The binder covers a broad surface of an SRPBCC family protein from Alphaproteobacteria, running from a group of helices, over neighbouring loops and onto the face of a sheet. It is a minibinder of 68 residues. All structures and outcomes here come from computation, and none from experiment.

Target sequence: MIDAVGHVEAAVSADMAWTLLGGFDNLPLWLPKIRKSILEDGGRLRRLALADGVTIIERLLSFDEQKRFYTYAYVSGPDPVEDYVGKVAVETSGPDSCIITWGSFFLPVGLSDLEATERYQGAYTSALRYVKTLLETNARKVPSQDFS

Starting design: MDEETLEIILRLLSNPPNQKKYKKRRERRYGKSRSISEISPSERRALEKYNRFFGDSDDSSFRFFRRR

The predicted pose of the binder on its target:
Amino acid sequence: MIDAVGHVEAAVSADMAWTLLGGFDNLPLWLPKIRKSILEDGGRLRRLALADGVTIIERLLSFDEQKRFYTYAYVSGPDPVEDYVGKVAVETSGPDSCIITWGSFFLPVGLSDLEATERYQGAYTSALRYVKTLLETNARKVPSQDFS
Amino acid sequence: MDEETLEIILRLLSNPPNQKKYKKRRERRYGKSRSISEISPSERRALEKYNRFFGDSDDSSFRFFRRR
């Protein structure tokens, strides 16, 4: 079993970041490789269609609105993982700043522990840098005085 | 990113009163007790390993990096 974690600090409130990240069906908004997400099983399962035609299925395990995190299981897809638990979390670091974390705990299949750790930590970190850009660019706009 | 996705993001992020609306939506969708399929044996095993190693999470911090 290994864990892999990425994090980023964003200059937006935790509530703002959680509005983007806290929806279990929101992956297409902040992960470009996910073309579509459909909730099934009363909202506890997300069916993900990737841009390359791959399907991934994940199940919500826990959701905490007050603490701003959720955990999920990897049900089906091409990732070389077993016994996978992922976590997305947002914590305040000030009134207008937060720390966003995305990580997982799993048994690698066909990869060394180091290879799996680097691959998944790199993927989470890269995605969260994009999330930081989305949040800081779009949450700070002043809509009343600019011409589009 | 396509224009439709950007428009959704801007709607989510541009108006503070919308945060209350989206909070209620998340609580309705994910926080409600409802009829849910049982998790599979493999998902249960994964959750049990996670809980043995990390315990339940009492905060939003990612406990995977707790120092010992």

The binder's first helix lies against the target's helices, its second crosses the loops, and its third helix and tail reach the sheet. Each design alters the working design, the best so far, and is compared with it. Changes always refer to binder positions.

What happens with Y22F in the second helix and F65A in the tail?

The prediction is about level, so the starting design stays. Phenylalanine at 22 touches target T19 just as tyrosine did, suggesting that the hydroxyl adds little. Alanine at 65 gives up target V5 and meets T101 instead.

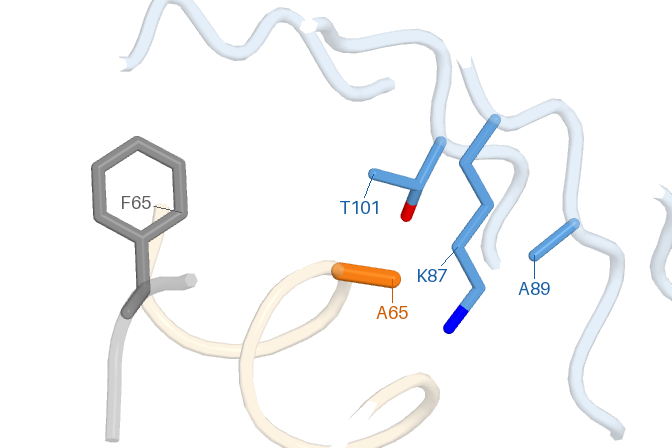
F65A near target K87, A89 and T101, with the old side chain gray, the new one orange and target residues blue. Each close-up shows one of several predicted models, with close polar atoms joined by dashes; the description keeps to bonds found in a majority of the models.

How does F53R, in the third helix, fare?

It comes out ahead in the prediction and becomes the working design. Phenylalanine rested against target F105. Arginine keeps that contact and adds a salt bridge to target D3. Its long chain and charged tip probably suit a spot where an aromatic ring and an acid lie close together.

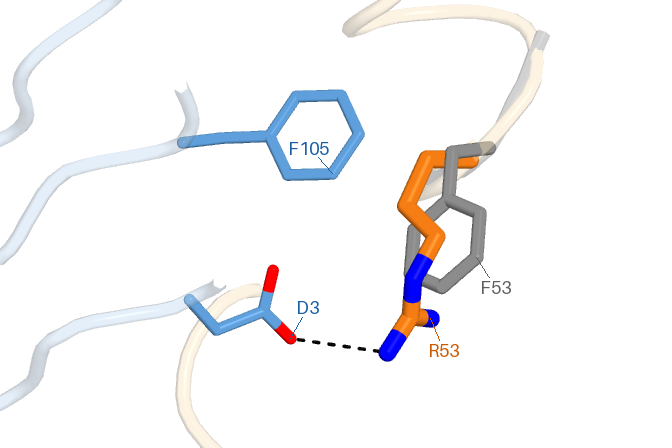
F53R with target D3 and F105.

What does Y30L do in the second helix?

The modelled interaction gets much weaker, and tyrosine stays. It touched target G23, F24, L39, L60 and F63, and hydrogen bonded to D25 and the backbone of F24 and D25. Leucine retains F24, L60 and F63 but has no polar group, so the site seems to need tyrosine's reach and hydroxyl as well as hydrophobic bulk.

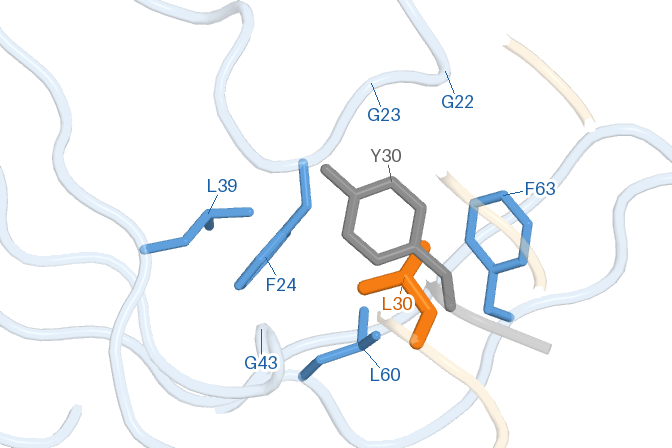
Y30L among target G23, F24, L39, L60 and F63.

And S42H together with F54K, along the third helix?

The modelled interface deteriorates, and neither is kept. Position 42 only grazes target D83 either way. Lysine at 54 trades the ring's contact with target F105 for a salt bridge to D3. Since binder R53 already pairs with that acid, the trade may be a poor one, though it is not tested alone.

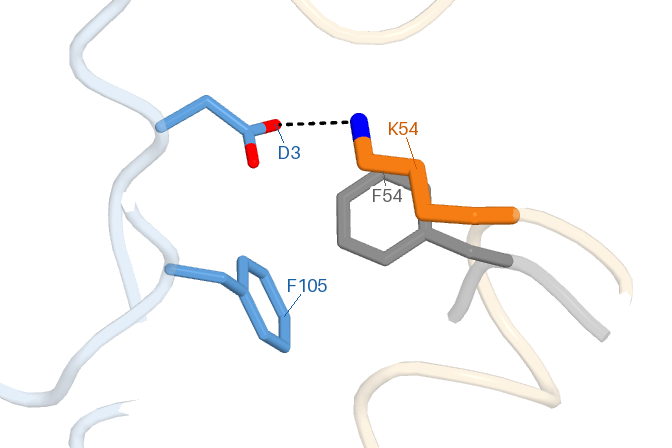
F54K with target D3 and F105.

Where do E38S, in a loop, and A46M, in the third helix, lead?

This design falls behind in the prediction and is dropped. Position 38 goes from no lasting contact to brushing target R44, and methionine meets target D83 as alanine did. Farther away, binder R29 loses its salt bridge to target D25. The local contacts do not explain the decline.

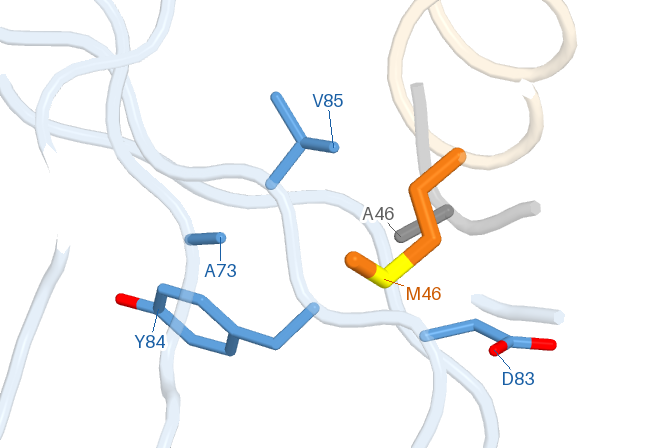
A46M near target A73, D83, Y84 and V85.

What follows from M1L at the binder's tip and E43K in the third helix?

The pair is predicted to diminish binding sharply and is discarded. Position 1 stays marginal, skimming target Y130 and L134. Glutamate at 43 formed a salt bridge with target R59, whereas lysine touches A73 instead, and the binder shifts. Putting a positive charge near that arginine is the likelier cause.

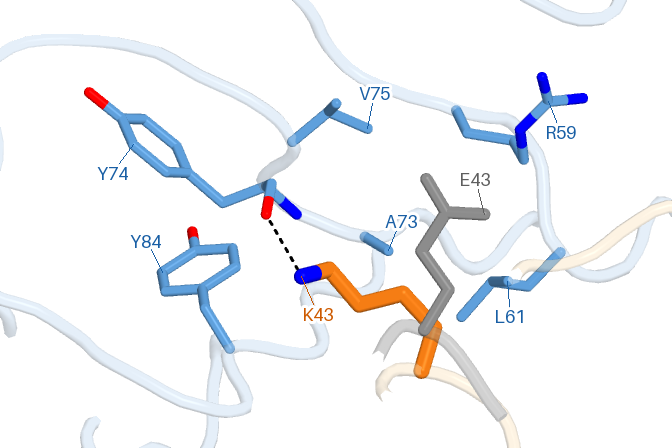
E43K near target R59, L61, A73 and V75.

How about Y50V in the third helix with F65E in the tail?

The modelled interaction gets weaker, so the working design stands. Valine keeps tyrosine's partners, target V85 and F105, and adds K87 and S104, while glutamate at 65 loses target V5 and G103. The binder moves, and its I39 and E43 lose close packing with target R59. The smaller residue at 50 may let the helix settle differently, but either change could contribute.

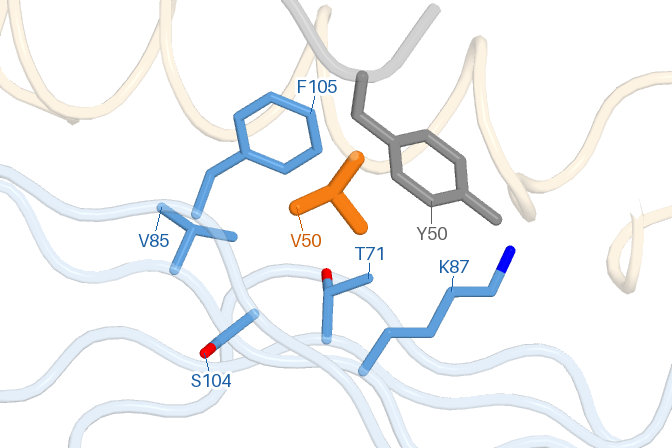
Y50V with target V85, K87, S104 and F105.

What comes of R34Y, in the binder's strand?

The prediction hardly moves, and the change is not adopted here. Arginine had no persistent partner. Tyrosine lies against target R44 and L60 through F63, with a backbone hydrogen bond to F63. Meanwhile binder L13 loses target N138 and binder R29 loses its salt bridge to D25, which may cancel the gain.

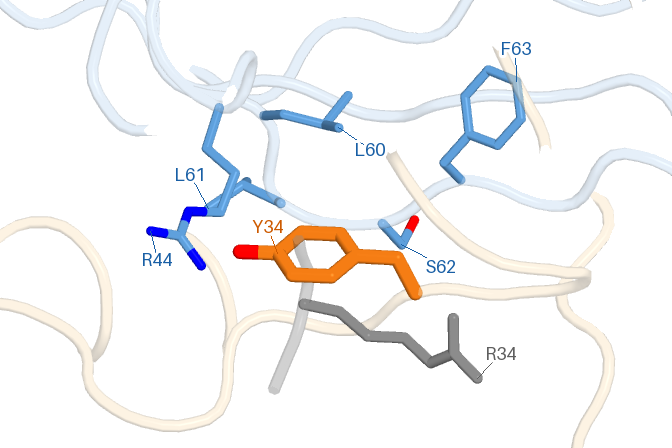
R34Y with target R44, L60, L61, S62 and F63.

What about S57G and F65E, both in the tail?

The modelled interface is about as good as before, and neither is retained. Glycine gives up a faint contact with target F69, and glutamate again leaves V5 and G103. The ring at 65 looks dispensable, which points tentatively to Y50V as the cause of the earlier decline.

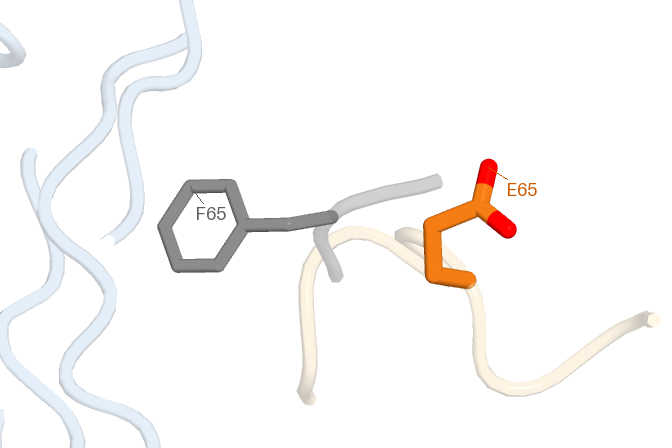
F65E, with no target residue near enough to be drawn.

How does the second helix respond to K23D and E27P?

The design comes out far behind in the prediction and is set aside. Both original residues touched target E65. Now the binder shifts, with aspartate just reaching target L39 and proline meeting L60, and binder L13 loses target M16 and N138. Proline can disrupt a helix and aspartate could be repelled by E65, so both are plausible causes.

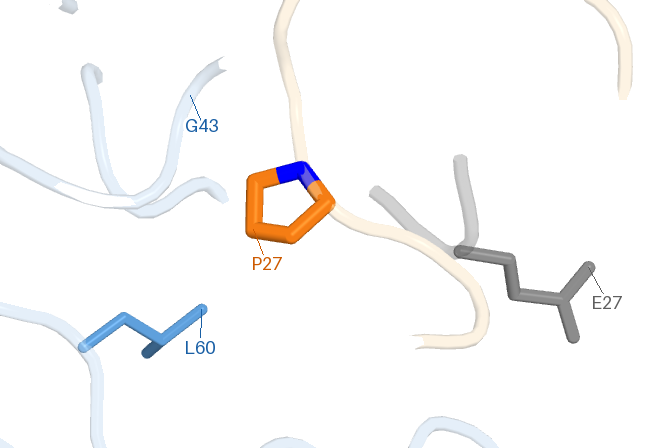
E27P near target G43 and L60.

What is the effect of E43S alone?

It is predicted to diminish binding, and glutamate stays. Serine loses the salt bridge to target R59 and only skims R59, L61, A73 and V75. This single change suggests that the site needs an acid long enough to reach the arginine.

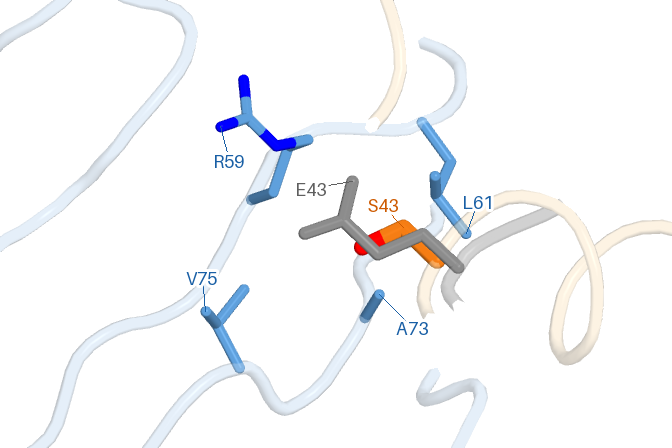
E43S with target R59, L61, A73 and V75.

And E43Q, paired with S37K in the preceding loop?

The modelled interface deteriorates, and both are left out. Glutamine hydrogen bonds to target R59 in place of the salt bridge. Lysine at 37 loses serine's hydrogen bonds to target D41 and R44, and the binder moves. Either loss may matter, though every design that removes the charge pair at 43 does worse.

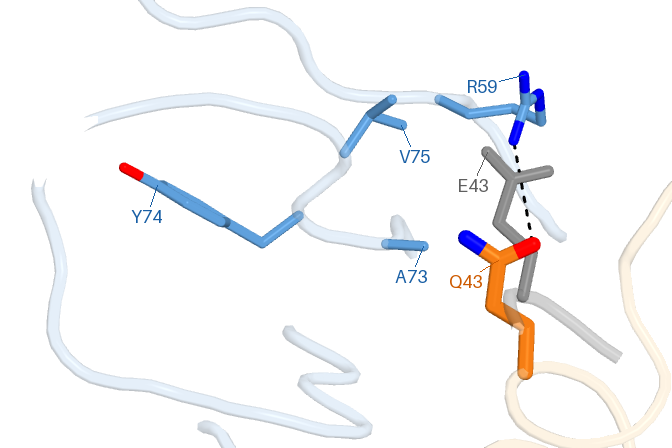
E43Q near target R59, A73, Y74 and V75.

What do I9R in the first helix and Q19V in the second bring?

Together they are predicted to boost binding, and both enter the working design. Isoleucine touched target L29, L134 and N138. Arginine keeps the leucines and adds hydrogen bonds to Y130 and the backbone of L29, apparently serving both the oily and polar parts of this patch. Position 19 moves from target M16 to D15. This design cannot divide the credit.

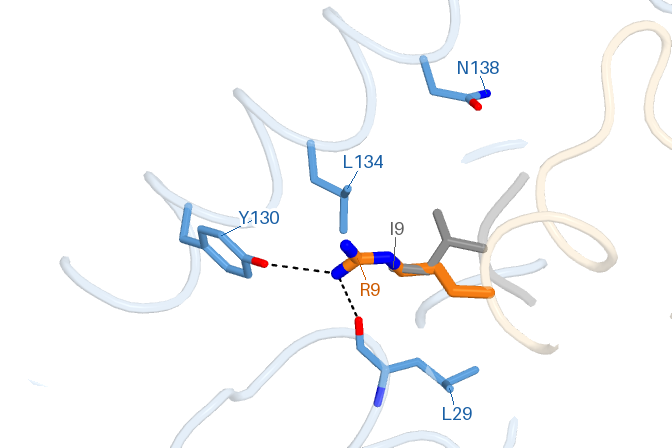
I9R with target L29, Y130, L134 and N138.

What happens when R34Y is combined with L10Q in the first helix?

The modelled interaction gets stronger, and both are carried forward. Position 10 loses only a glancing contact with target K141. Arginine at 34 now sat close to the like charge of target R44. Tyrosine removes that repulsion, lies along R44, L60, L61 and S62, and makes a backbone hydrogen bond with F63. As R34Y was neutral earlier, the gain may depend on L10Q or on the changes adopted since.

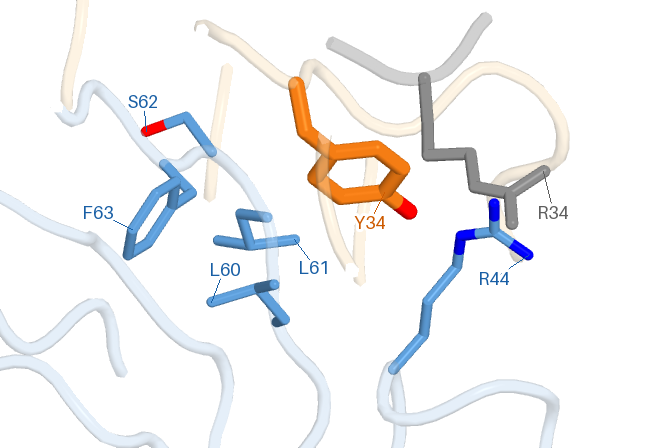
R34Y beside target R44, L60, L61, S62 and F63.

What does the reversal R9I do?

It comes out behind in the prediction, so arginine remains. Isoleucine still touches target L29 and L134 but cannot hydrogen bond to Y130 or the L29 backbone. This isolates position 9 and supports the inference that arginine's polar tip contributes.

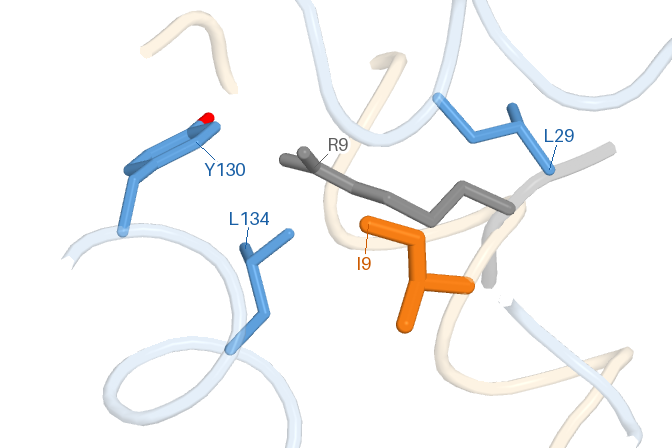
R9I with target L29, Y130 and L134.

How do R29P in the second helix and D59G in the tail turn out?

The modelled interface deteriorates greatly, and neither is kept. Proline loses arginine's salt bridge to target D25 and its contacts with L39 and G43, meeting G42 instead. Position 59 loses a backbone hydrogen bond to target K87. The binder shifts, and its first helix loses contacts around target L29. A distorted second helix is a plausible but unisolated cause.

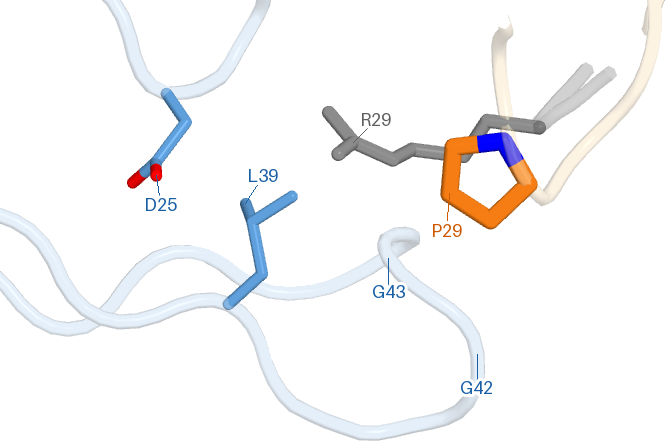
R29P near target D25, L39, G42 and G43.

The best design overall carries I9R, L10Q, Q19V, R34Y and F53R. It comes out far ahead of the start in the prediction, and its interface is modelled with confidence.

Final design: MDEETLEIRQRLLSNPPNVKKYKKRRERRYGKSYSISEISPSERRALEKYNRRFGDSDDSSFRFFRRR

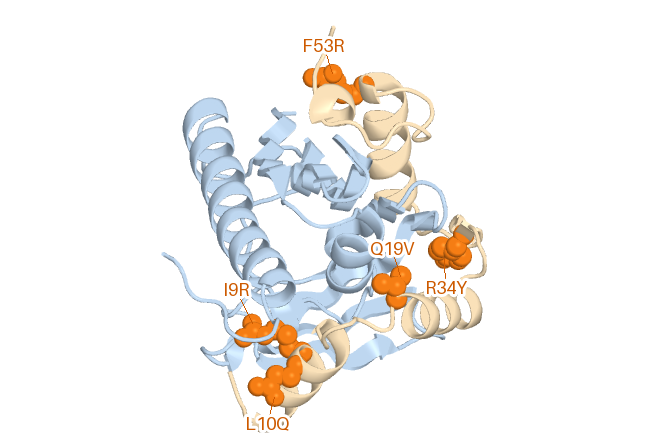
The whole final complex, with the target pale blue, the binder pale orange and side chains that differ from the start as orange spheres.

For this target, the predictions favor side chains that combine nonpolar contact with a well-placed polar group. The clearest cases are binder R9 at target L29, L134 and Y130, binder Y30 near target L60 and F63, and binder R53 between target F105 and D3. They also favor an acid at binder position 43, facing target R59.

With less certainty, they favor aromatic rings at binder positions 50 and 54 over target F105, and tyrosine at 34 along the target's L60 to F63 strand. Binder positions 22 and 65 appear tolerant of the changes tried. The things to avoid are prolines in the second helix, a neutral or positive residue at 43, and purely hydrophobic replacements at 9 or 30.